Researcher: The target is RNA-free ribonuclease P from Hyperthermus butylicus: MAEARLQRLLRVYVLDTSALTDTRLRSLLGSGSLDEAVRRFAELIASVRIAYGVEVYMPPTVYEEARRFLLSNGVTVQSFEALAAWITIKPPTRHEIRIPASIVRDYVEEVRARLARGLRVAEEHVRRAFEAGGLYAAETASREARREKLGAIIRGLRERYREATRHGMLDSVEDLDAVLLALEVRGVLVSNDEGVRRFAEALGVISIDPPKFISVLQGLLRHSKTGGVAREEAHSTS

The starting antibody Fv, numbered sequentially along each chain, is: VH: EVQLLESGGGLVQPGGSLRLSCAASGFTFSDYAMSWVRQAPGKGLEWVSAISGSGGYTYYADSVKGRFTISRDNSKNTLYLQMNSLRAEDTAVYYCARHSEGVRDYYFDYWGQGTLVTVSS VL: NFMLTQPHSVSESPGKTVTISCTRSSGSIASNYVQWYQQRPGSSPTTVIYEDDQRPSGVPDRFSGSIDSSSNSASLTISGLKTEDEADYYCQSYDYSNLVVFGGGTKLTVL

Here is the predicted structure of the unmutated complex.
């Protein structure tokens, strides 16, 4: 029982978009460019797949996000396709997955709290705009200066609103798909997104960050080079 | 009447472990998020950890992350705090606090009496 | 991360009005709601103000809360001061990285 669970934890992984966009990948894989890092990542995944049957999954929505990001940041189509060849692209079977109602209730309460915070940010910025309007009436500011001040207030509103309502929260269907897929395949979720990991762990899905994922795979290959199958106790992510 | 009663405090050496309990009564325990808040002797309040009503979401102050684990057993109306790798700076009275119902930025509407944890060699 | 700074102590005579400040070190005080707790010696804290200016049931209307964006602070005001108001007072707010932040506390003495 314990050995079978340890082997499962070492063999099935689900990546979200943050697992492929983490800026630390280049240094962790000893690479001078993102393209080289992607090729080394592909080699790492391929090697553990061949040696230990390690499976790496990704939902189609995450795949498309990651592809778009990597190609726009200098990764060649050839390097991306080399990586993708070792990743199983599978949509979660959403209508068969069950989530406890209490977890959904907790999530709804979080959403309501964040909406209330967003409203307060908006109210603060309305007050700033009103006060700034009074200063313009008392000054001979140019039309350009007035527009620039309003633009700064609006940019501040947008930034603060996003922080209040979205930071550290599961807020997209793409992130949900990664969590649902990890639940379905009983895999470890690989993500550096706090909100995604929190929701996954509430459902009993084990999660690790991308540096830990790389470390685990590299550790497996070191044991393969010694001619034996590695048998290790499960690592706590806490 | 809402009641929260902490227990399990005591004297422990640095590096040791201790498990705190908070028995809840007078309300539907599973409907409420709960927190642990501590107060070092002669010092102010410091938030330690929180847990959602279902137990599915947990939160930790940076000072305790990785060492403390919050949990709850809704069938026993009990909140827990497992404290490992204890340090002298963890010496405090530990309060169990209930989050207000339905509030988005929570306040703590009921507090227990506290239980003293002393970490000393 | 931000801190909430309160005066260490304040004092005032019965019947008078006292104001306790709570200044946020970074970010806006208006970004997150501010709560106020009262703690009498040897007792557990109790809530006297939540969501900046709201009173829980049973808290007298001589307790009031406010925020001031220009000084980046919250205030607890106690009018008609009574000897039973002698206590420590803590402000509390939220931080997106630390969730819950308390002020250092203010000892109110009623002379």
């Amino acid at each position: 029982m314990a050995e079978a669970r340890l082997q499962r934890l070492l063999r099935v992984y689900v990546l979200d978009t943050s697992a492929l966009t983490d800026t630390r990948l280049r240094s962790l894989l000893g690479s001078g460019s993102l393209d080289e890092a992607v090729r080394r990542f592909a080699e790492l995944i391929a090697s553990v797949r061949i040696a230990y049957g390690v499976e790496v999954y990704m939902p189609p929505t995450v795949y498309e996000e990651a592809r778009r990001f990597l190609l726009s940041n200098g990764v060649t189509v050839q390097s991306f396709e080399a990586l993708a060849a070792w990743i199983t692209i599978k949509p979660p079977t959403r209508h068969e997955i069950r989530i406890p109602a209490s977890i959904v209730r907790d999530y709804v309460e979080e959403v309501r709290a964040r909406l209330a915070r967003g409203l307060r940010v908006a109210e603060e910025h309305v007050r700033r705009a009103f006060e700034a309007g009074g200063l313009y009436a008392a000054e001979t500011a140019s039309r350009e200066a007035r527009r620039e001040k309003l633009g700064a207030i609006i940019r501040g509103l947008r930034e603060r609103y996003r922080e209040a309502t979205r930071h550290g929260m599961l807020d997209s269907v793409e992130d949900l798909d990664a969590v649902l897929l990890a639940l379905e395949v009983r895999g470890v979720l690989v993500s550096n997104d706090e909100g995604v990991r929190r929701f996954a762990e509430a459902l009993g899905v084990i999660s690790i960050d991308p540096p830990k994922f790389i470390s685990v795979l590299q550790g497996l290959l070191r044991h393969s080079k010694t001619g034996g199958v590695a048998r290790e106790e499960a690592h706590s992510t806490s | 009447e809402v009641q929260l009663l902490e227990s399990g405090g005591g004297l422990v050496q640095p590096g040791g472990s201790l498990r705190l309990s908070c028995a809840a009564s007078g309300f539907t325990f599973s409907d409420y998020a709960m927190s642990w808040v501590r107060q070092a002797p002669g010092k102010g309040l410091e938030w330690v950890s929180a847990i959602s009503g279902s137990g599915g979401y947990t939160y930790y102050a940076d000072s305790v992350k990785g060492r403390f684990t919050i949990s709850r057993d809704n069938s026993k109306n009990t909140l827990y705090l497992q404290m490992n790798s204890l340090r002298a700076e963890d010496t405090a009275v530990y309060y169990c606090a209930r989050h207000s119902e339905g509030v988005r930025d929570y306040y703590f509407d009921y507090w227990g009496q506290g239980t003293l944890v002393t970490v000393s060699s | 991360n931000f801190m909430l700074t309160q005066p260490h102590s304040v004092s005032e005579s019965p019947g008078k009005t006292v104001t306790i400040s709570c200044t946020r070190s970074s970010g806006s005080i208006a970004s997150n709601y501010v709560q106020w707790y009262q703690q009498r010696p040897g007792s557990s804290p109790t809530t006297v103000i939540y969501e900046d200016d709201q009173r829980p049931s049973g808290v007298p209307d001589r307790f009031s809360g406010s925020i001031d964006s220009s000084s980046n602070s919250a205030s607890l005001t106690i009018s008609g001061l009574k000897t039973e108001d002698e206590a420590d007072y803590y402000c509390q707010s939220y931080d997106y990285s630390n969730l819950v932040v308390f002020g250092g506390g203010t000892k109110l003495t009623v002379l």

What is the site like?

Modeller: It is mostly helical. Target Asp106 and Glu110 lie near Ile103, Arg198 and Phe199, while Arg114, Arg117, Arg120, Arg128 and Arg160 form a basic stretch. Every structure and binding outcome here is computed, not measured.

Researcher: What comes of heavy p.Asp105Glu in CDR-H3 with light p.Tyr33His in CDR-L1?

Modeller: Predicted affinity stays equally poor. The starting design has no reliable placement on the target, and a longer acid and smaller ring do not supply one.

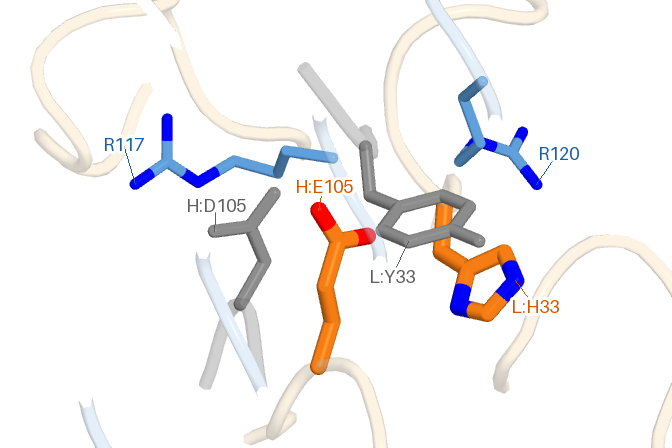
Heavy p.Asp105Glu and light p.Tyr33His near target Arg117 and Arg120, with old side chains gray, new ones orange and target residues blue. Dashes in these pictures mark polar contacts in a single prediction; a bond that most other predictions lack is treated as absent in the text.

Researcher: And heavy p.Ser100Tyr, p.Arg104Asp and p.Asp105Ser, all in CDR-H3?

Modeller: This variant is predicted to bind just as poorly. With a ring added and the loop's charges altered, its position remains uncertain.

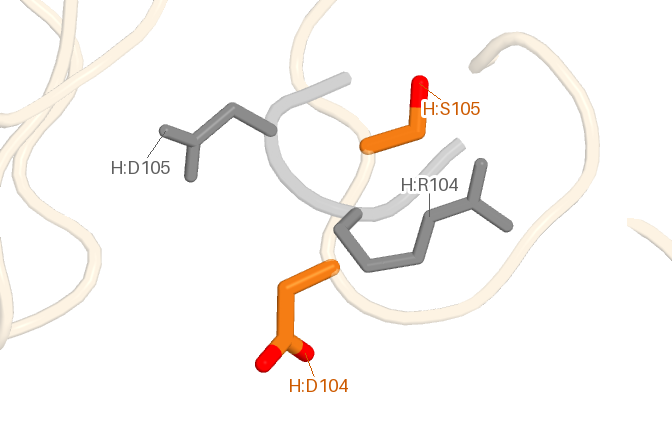
Heavy p.Arg104Asp and p.Asp105Ser, with the old binder laid onto the new pose.

Researcher: What about light p.Ser28Asp and p.Ser31Asp in CDR-L1?

Modeller: Predicted affinity is no better. The added negative charge yields no dependable complex, so there are no contacts to interpret.

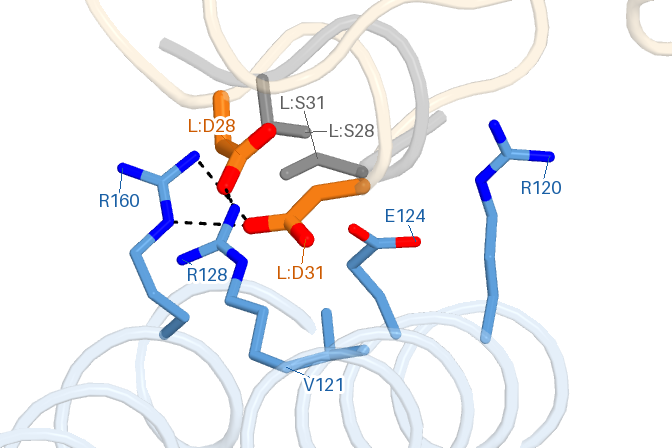
Light p.Ser28Asp and p.Ser31Asp with target Arg120, Glu124, Arg128 and Arg160.

Researcher: How do heavy p.Ser100Gly, p.Gly102Tyr and p.Arg104Ser fare?

Modeller: They leave predicted affinity where it is. Shifting CDR-H3's flexibility and removing a positive charge do not settle the docking, so the starting design remains the current lead.

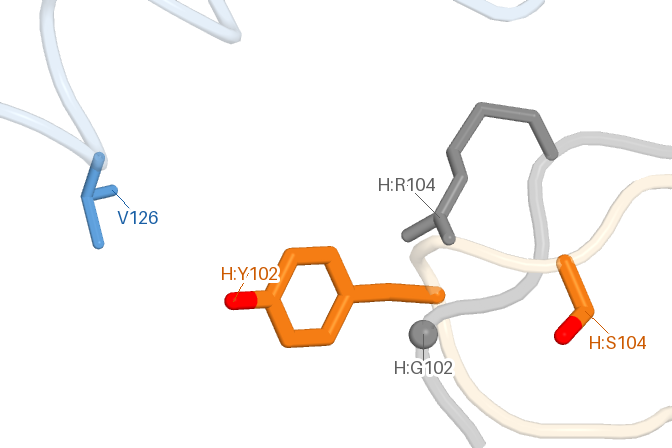
Heavy p.Gly102Tyr and p.Arg104Ser near target Val126, with the old binder laid onto the new pose.

Researcher: What does heavy p.Ser52Lys do in CDR-H2?

Modeller: Predicted affinity increases greatly. The antibody now takes a defined position, with heavy Lys52 lying against target Asp106 and forming a salt bridge to Glu110. Lysine's long, positive side chain probably anchors an acidic patch in a way serine cannot. This variant becomes the current lead.

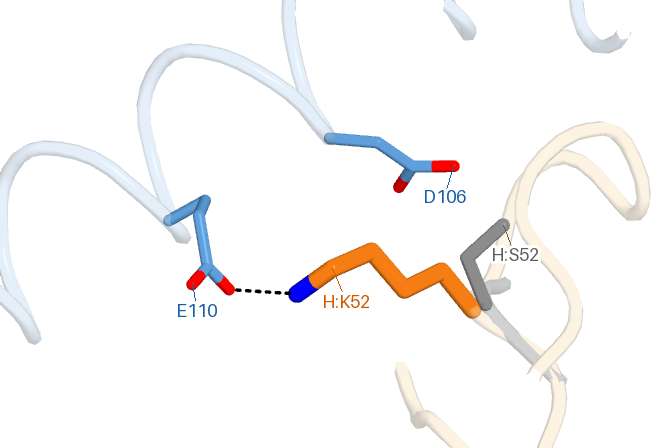
Heavy p.Ser52Lys with target Asp106 and Glu110.

Researcher: Suppose it takes heavy p.Tyr57Met, with light p.Ala30Tyr and p.Asn98His.

Modeller: There is a large decrease in predicted affinity, so none is kept. In CDR-H2, heavy Met57 retains the tyrosine's contacts with target Asp106, Arg198 and Phe199 but trades Ala202 for Tyr107. In CDR-L3, light His98 keeps asparagine's hydrogen bond to target Glu110 and loses the one to Arg117. Light Tyr30 adds contact with target Glu123, while light Tyr96 loses its backbone hydrogen bond to target Arg114. The missing ring at heavy 57 or the lost bonds may be responsible, but the replacements cannot be separated.

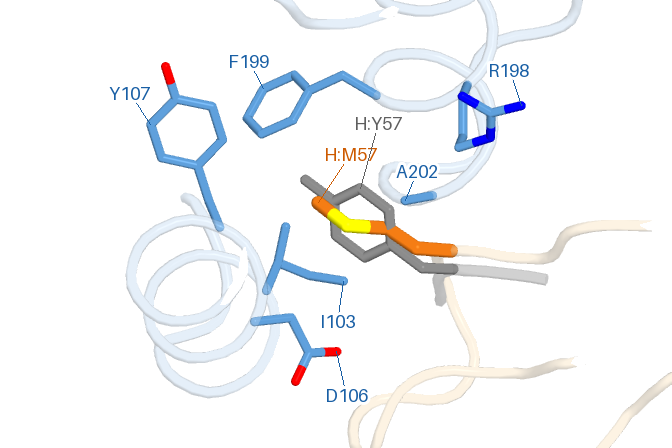
Heavy p.Tyr57Met among target Asp106, Tyr107, Arg198, Phe199 and Ala202.

Researcher: And heavy p.Ser30Gln in CDR-H1 with light p.Ser28Trp?

Modeller: Predicted affinity hardly moves, and the current lead stands. Light Trp28 rests against target Arg128 and Arg160, which serine only grazes, while heavy Gln30 loses a faint contact with target Arg105. Extra bulk beside these arginines seems to offer little.

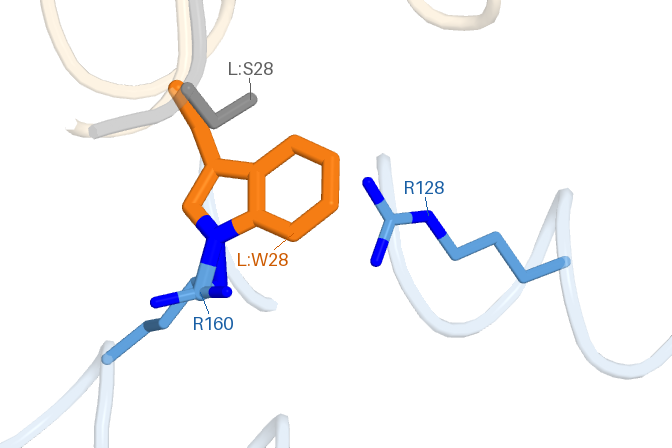
Light p.Ser28Trp with target Arg128 and Arg160.

Researcher: What about heavy p.Thr58Lys together with light p.Ser28Asp, p.Ser31Asp, p.Asp53Asn and p.Asn98Asp?

Modeller: Predicted affinity increases, and all five pass into the current lead. Where the serines make only glancing contact, light Asp28 and Asp31 form salt bridges with target Arg128 and Arg160, respectively. Light Asp98 exchanges hydrogen bonds to target Glu110 and Arg117 for salt bridges to Arg114 and Arg117, although it sits near the like-charged Glu110. Heavy Lys58 loses threonine's backbone hydrogen bond to target Arg198, and light 53 in CDR-L2 has no lasting contact either way.

Charge matching is the likely explanation, though no single replacement can be credited. The same CDR-L1 pair does nothing for the starting design, so any benefit may depend on heavy Lys52 positioning the antibody.

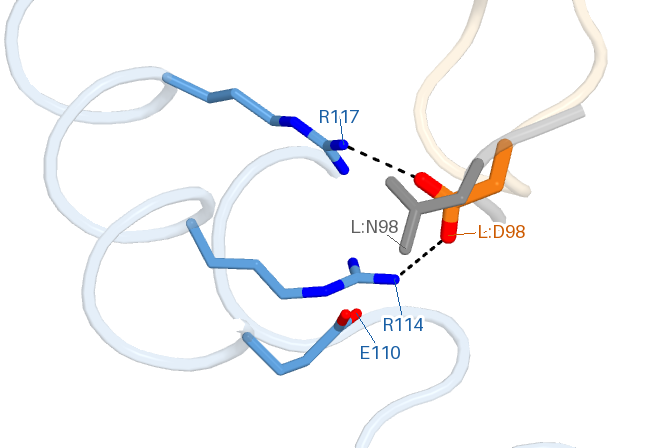
Light p.Asn98Asp with target Glu110, Arg114 and Arg117.

Researcher: What follows from heavy p.Ala33Ser in CDR-H1 and p.Gly53Ser in CDR-H2?

Modeller: Predicted affinity is about the same, so neither is retained. Heavy Ser53 hydrogen-bonds to target Arg105 and Glu109, where glycine merely brushes Asp106, and heavy Ser33 just reaches target Glu109. The new bonds may only repay the cost of displacing water.

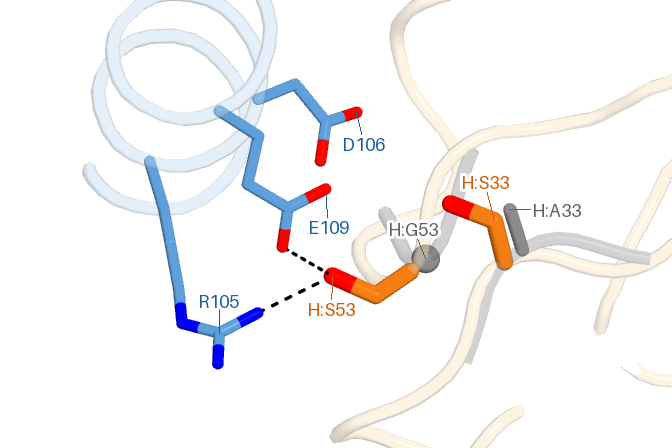
Heavy p.Ala33Ser and p.Gly53Ser with target Arg105, Asp106 and Glu109.

Researcher: And heavy p.Val103Tyr in CDR-H3?

Modeller: No real change in affinity is predicted, and valine stays. It touches target Arg112 and Ala116, whereas tyrosine touches only Arg112, so the larger ring finds no additional partner.

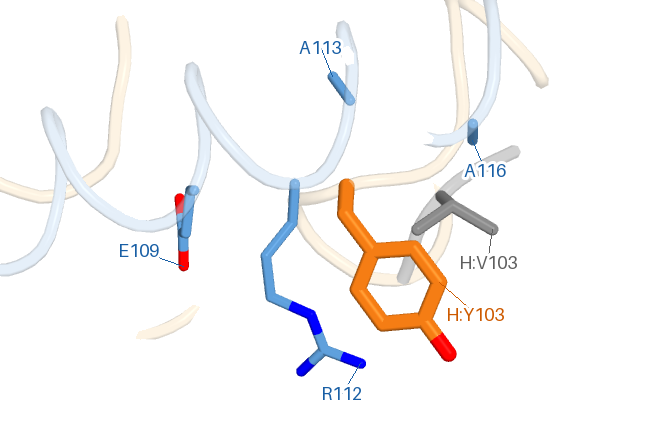
Heavy p.Val103Tyr with target Glu109, Arg112, Ala113 and Ala116.

Researcher: What about heavy p.Arg104Pro next door?

Modeller: Predicted affinity holds level, leaving the current lead unchanged. The arginine has no stable partner, while proline meets target Ala113, and light Asp28 gains a salt bridge to target Arg160. However, heavy Val103 loses its packing and heavy Asp105 its salt bridge to target Arg117, so gains and losses plausibly cancel.

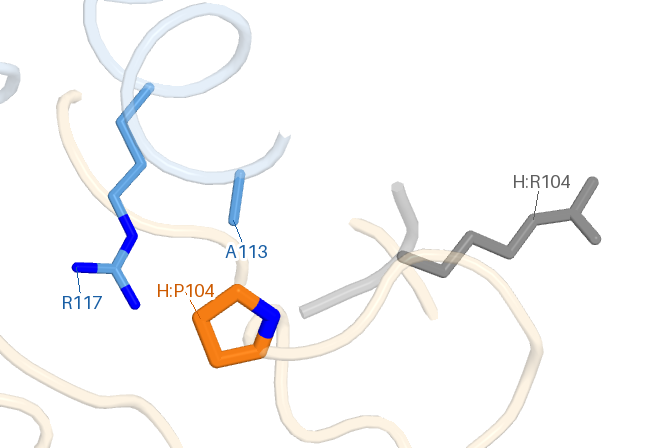
Heavy p.Arg104Pro near target Ala113 and Arg117, with the old binder laid onto the new pose.

Researcher: How does heavy p.Tyr57Phe fare alongside heavy p.Arg104Pro?

Modeller: The pair increases predicted affinity and enters the current lead. Heavy Phe57 keeps the ring's contacts with target Asp106, Arg198, Phe199 and Ala202, and swaps Tyr107 for Ile103, which heavy Ser54 now also touches. Heavy Pro104 lies against target Ala116, and light Asp28 again pairs with target Arg160, though heavy Tyr59 loses a hydrogen bond to target Glu110.

Since proline alone is neutral, removing the hydroxyl probably suits this partly nonpolar patch, although the two replacements may cooperate.

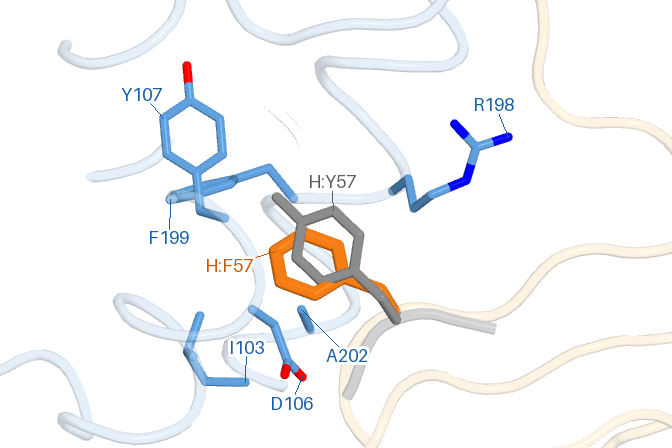
Heavy p.Tyr57Phe among target Ile103, Asp106, Tyr107, Arg198, Phe199 and Ala202.

Researcher: What does light p.Gly27Lys do in CDR-L1?

Modeller: It leaves predicted affinity essentially unchanged and is not adopted. A salt bridge to target Glu163 replaces a marginal contact with Arg160. That nearby arginine may repel the lysine enough to offset the gain.

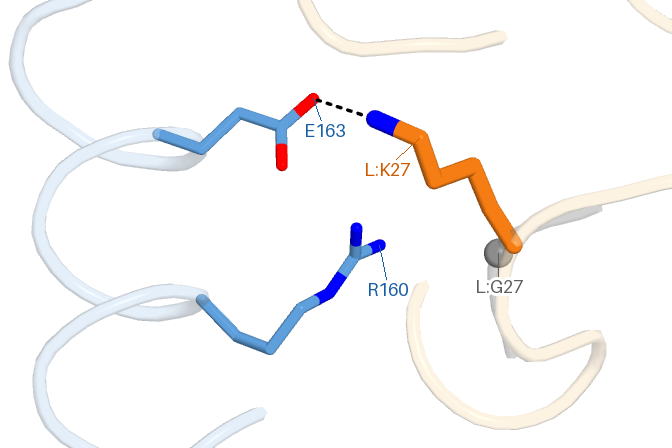
Light p.Gly27Lys with target Arg160 and Glu163.

Researcher: And heavy p.Phe57Tyr and p.Pro104Arg with light p.Tyr96Trp?

Modeller: Predicted affinity decreases slightly, so the current lead stays. With the reversions, heavy 57 and Ser54 lose target Ile103, and heavy 104 loses target Ala116. In CDR-L3, light Trp96 adds packing against target Arg117 and Val121 but lacks tyrosine's backbone hydrogen bond to Arg114. The reversions could explain the decline, leaving tryptophan's own effect unresolved.

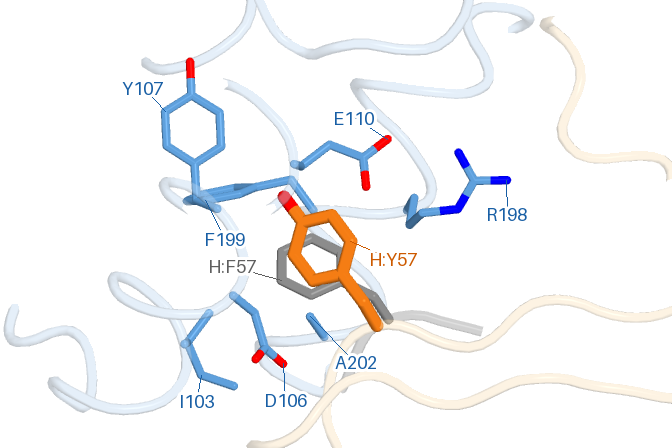
Heavy p.Phe57Tyr among target Ile103, Asp106, Tyr107, Glu110, Arg198, Phe199 and Ala202.

Researcher: Which design comes out best overall?

Modeller: The one carrying heavy p.Ser52Lys, p.Tyr57Phe, p.Thr58Lys and p.Arg104Pro, with light p.Ser28Asp, p.Ser31Asp, p.Asp53Asn and p.Asn98Asp: VH: EVQLLESGGGLVQPGGSLRLSCAASGFTFSDYAMSWVRQAPGKGLEWVSAIKGSGGFKYYADSVKGRFTISRDNSKNTLYLQMNSLRAEDTAVYYCARHSEGVPDYYFDYWGQGTLVTVSS VL: NFMLTQPHSVSESPGKTVTISCTRSSGDIADNYVQWYQQRPGSSPTTVIYEDNQRPSGVPDRFSGSIDSSSNSASLTISGLKTEDEADYYCQSYDYSDLVVFGGGTKLTVL

Its predicted affinity is far above the starting design's, with moderate confidence in the modelled interface.

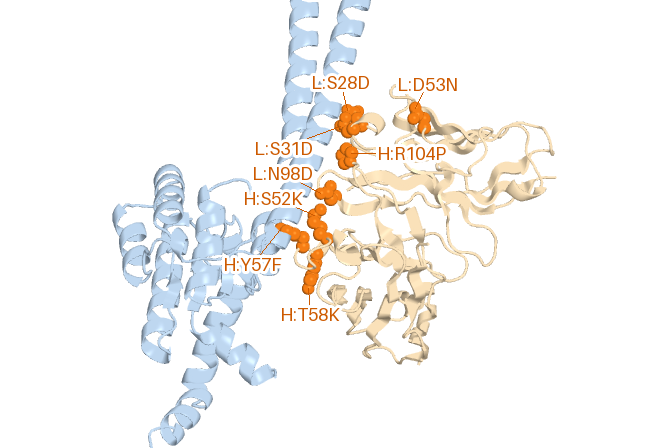
The whole final complex, with the target pale blue, the binder pale orange and side chains that differ from the start as orange spheres.

Researcher: So what does this target want from a binder?

Modeller: The predictions most clearly favor a long, positive side chain at heavy 52, facing target Asp106 and Glu110. From combined replacements, they also favor a nonpolar ring at heavy 57 against target Ile103 and Phe199, accompanied by proline at heavy 104, and aspartates at light 28, 31 and 98 facing the target's arginines. The unchanged heavy Asp105 and light Asp52 extend that charge matching to target Arg120, while light Tyr96 rests on target Glu163 and Ala164.

They argue against combining methionine at heavy 57 with tyrosine at light 30 and histidine at light 98. They also give little reason to add bulk at heavy 103 or light 28, or polar contacts at heavy 53 or light 27.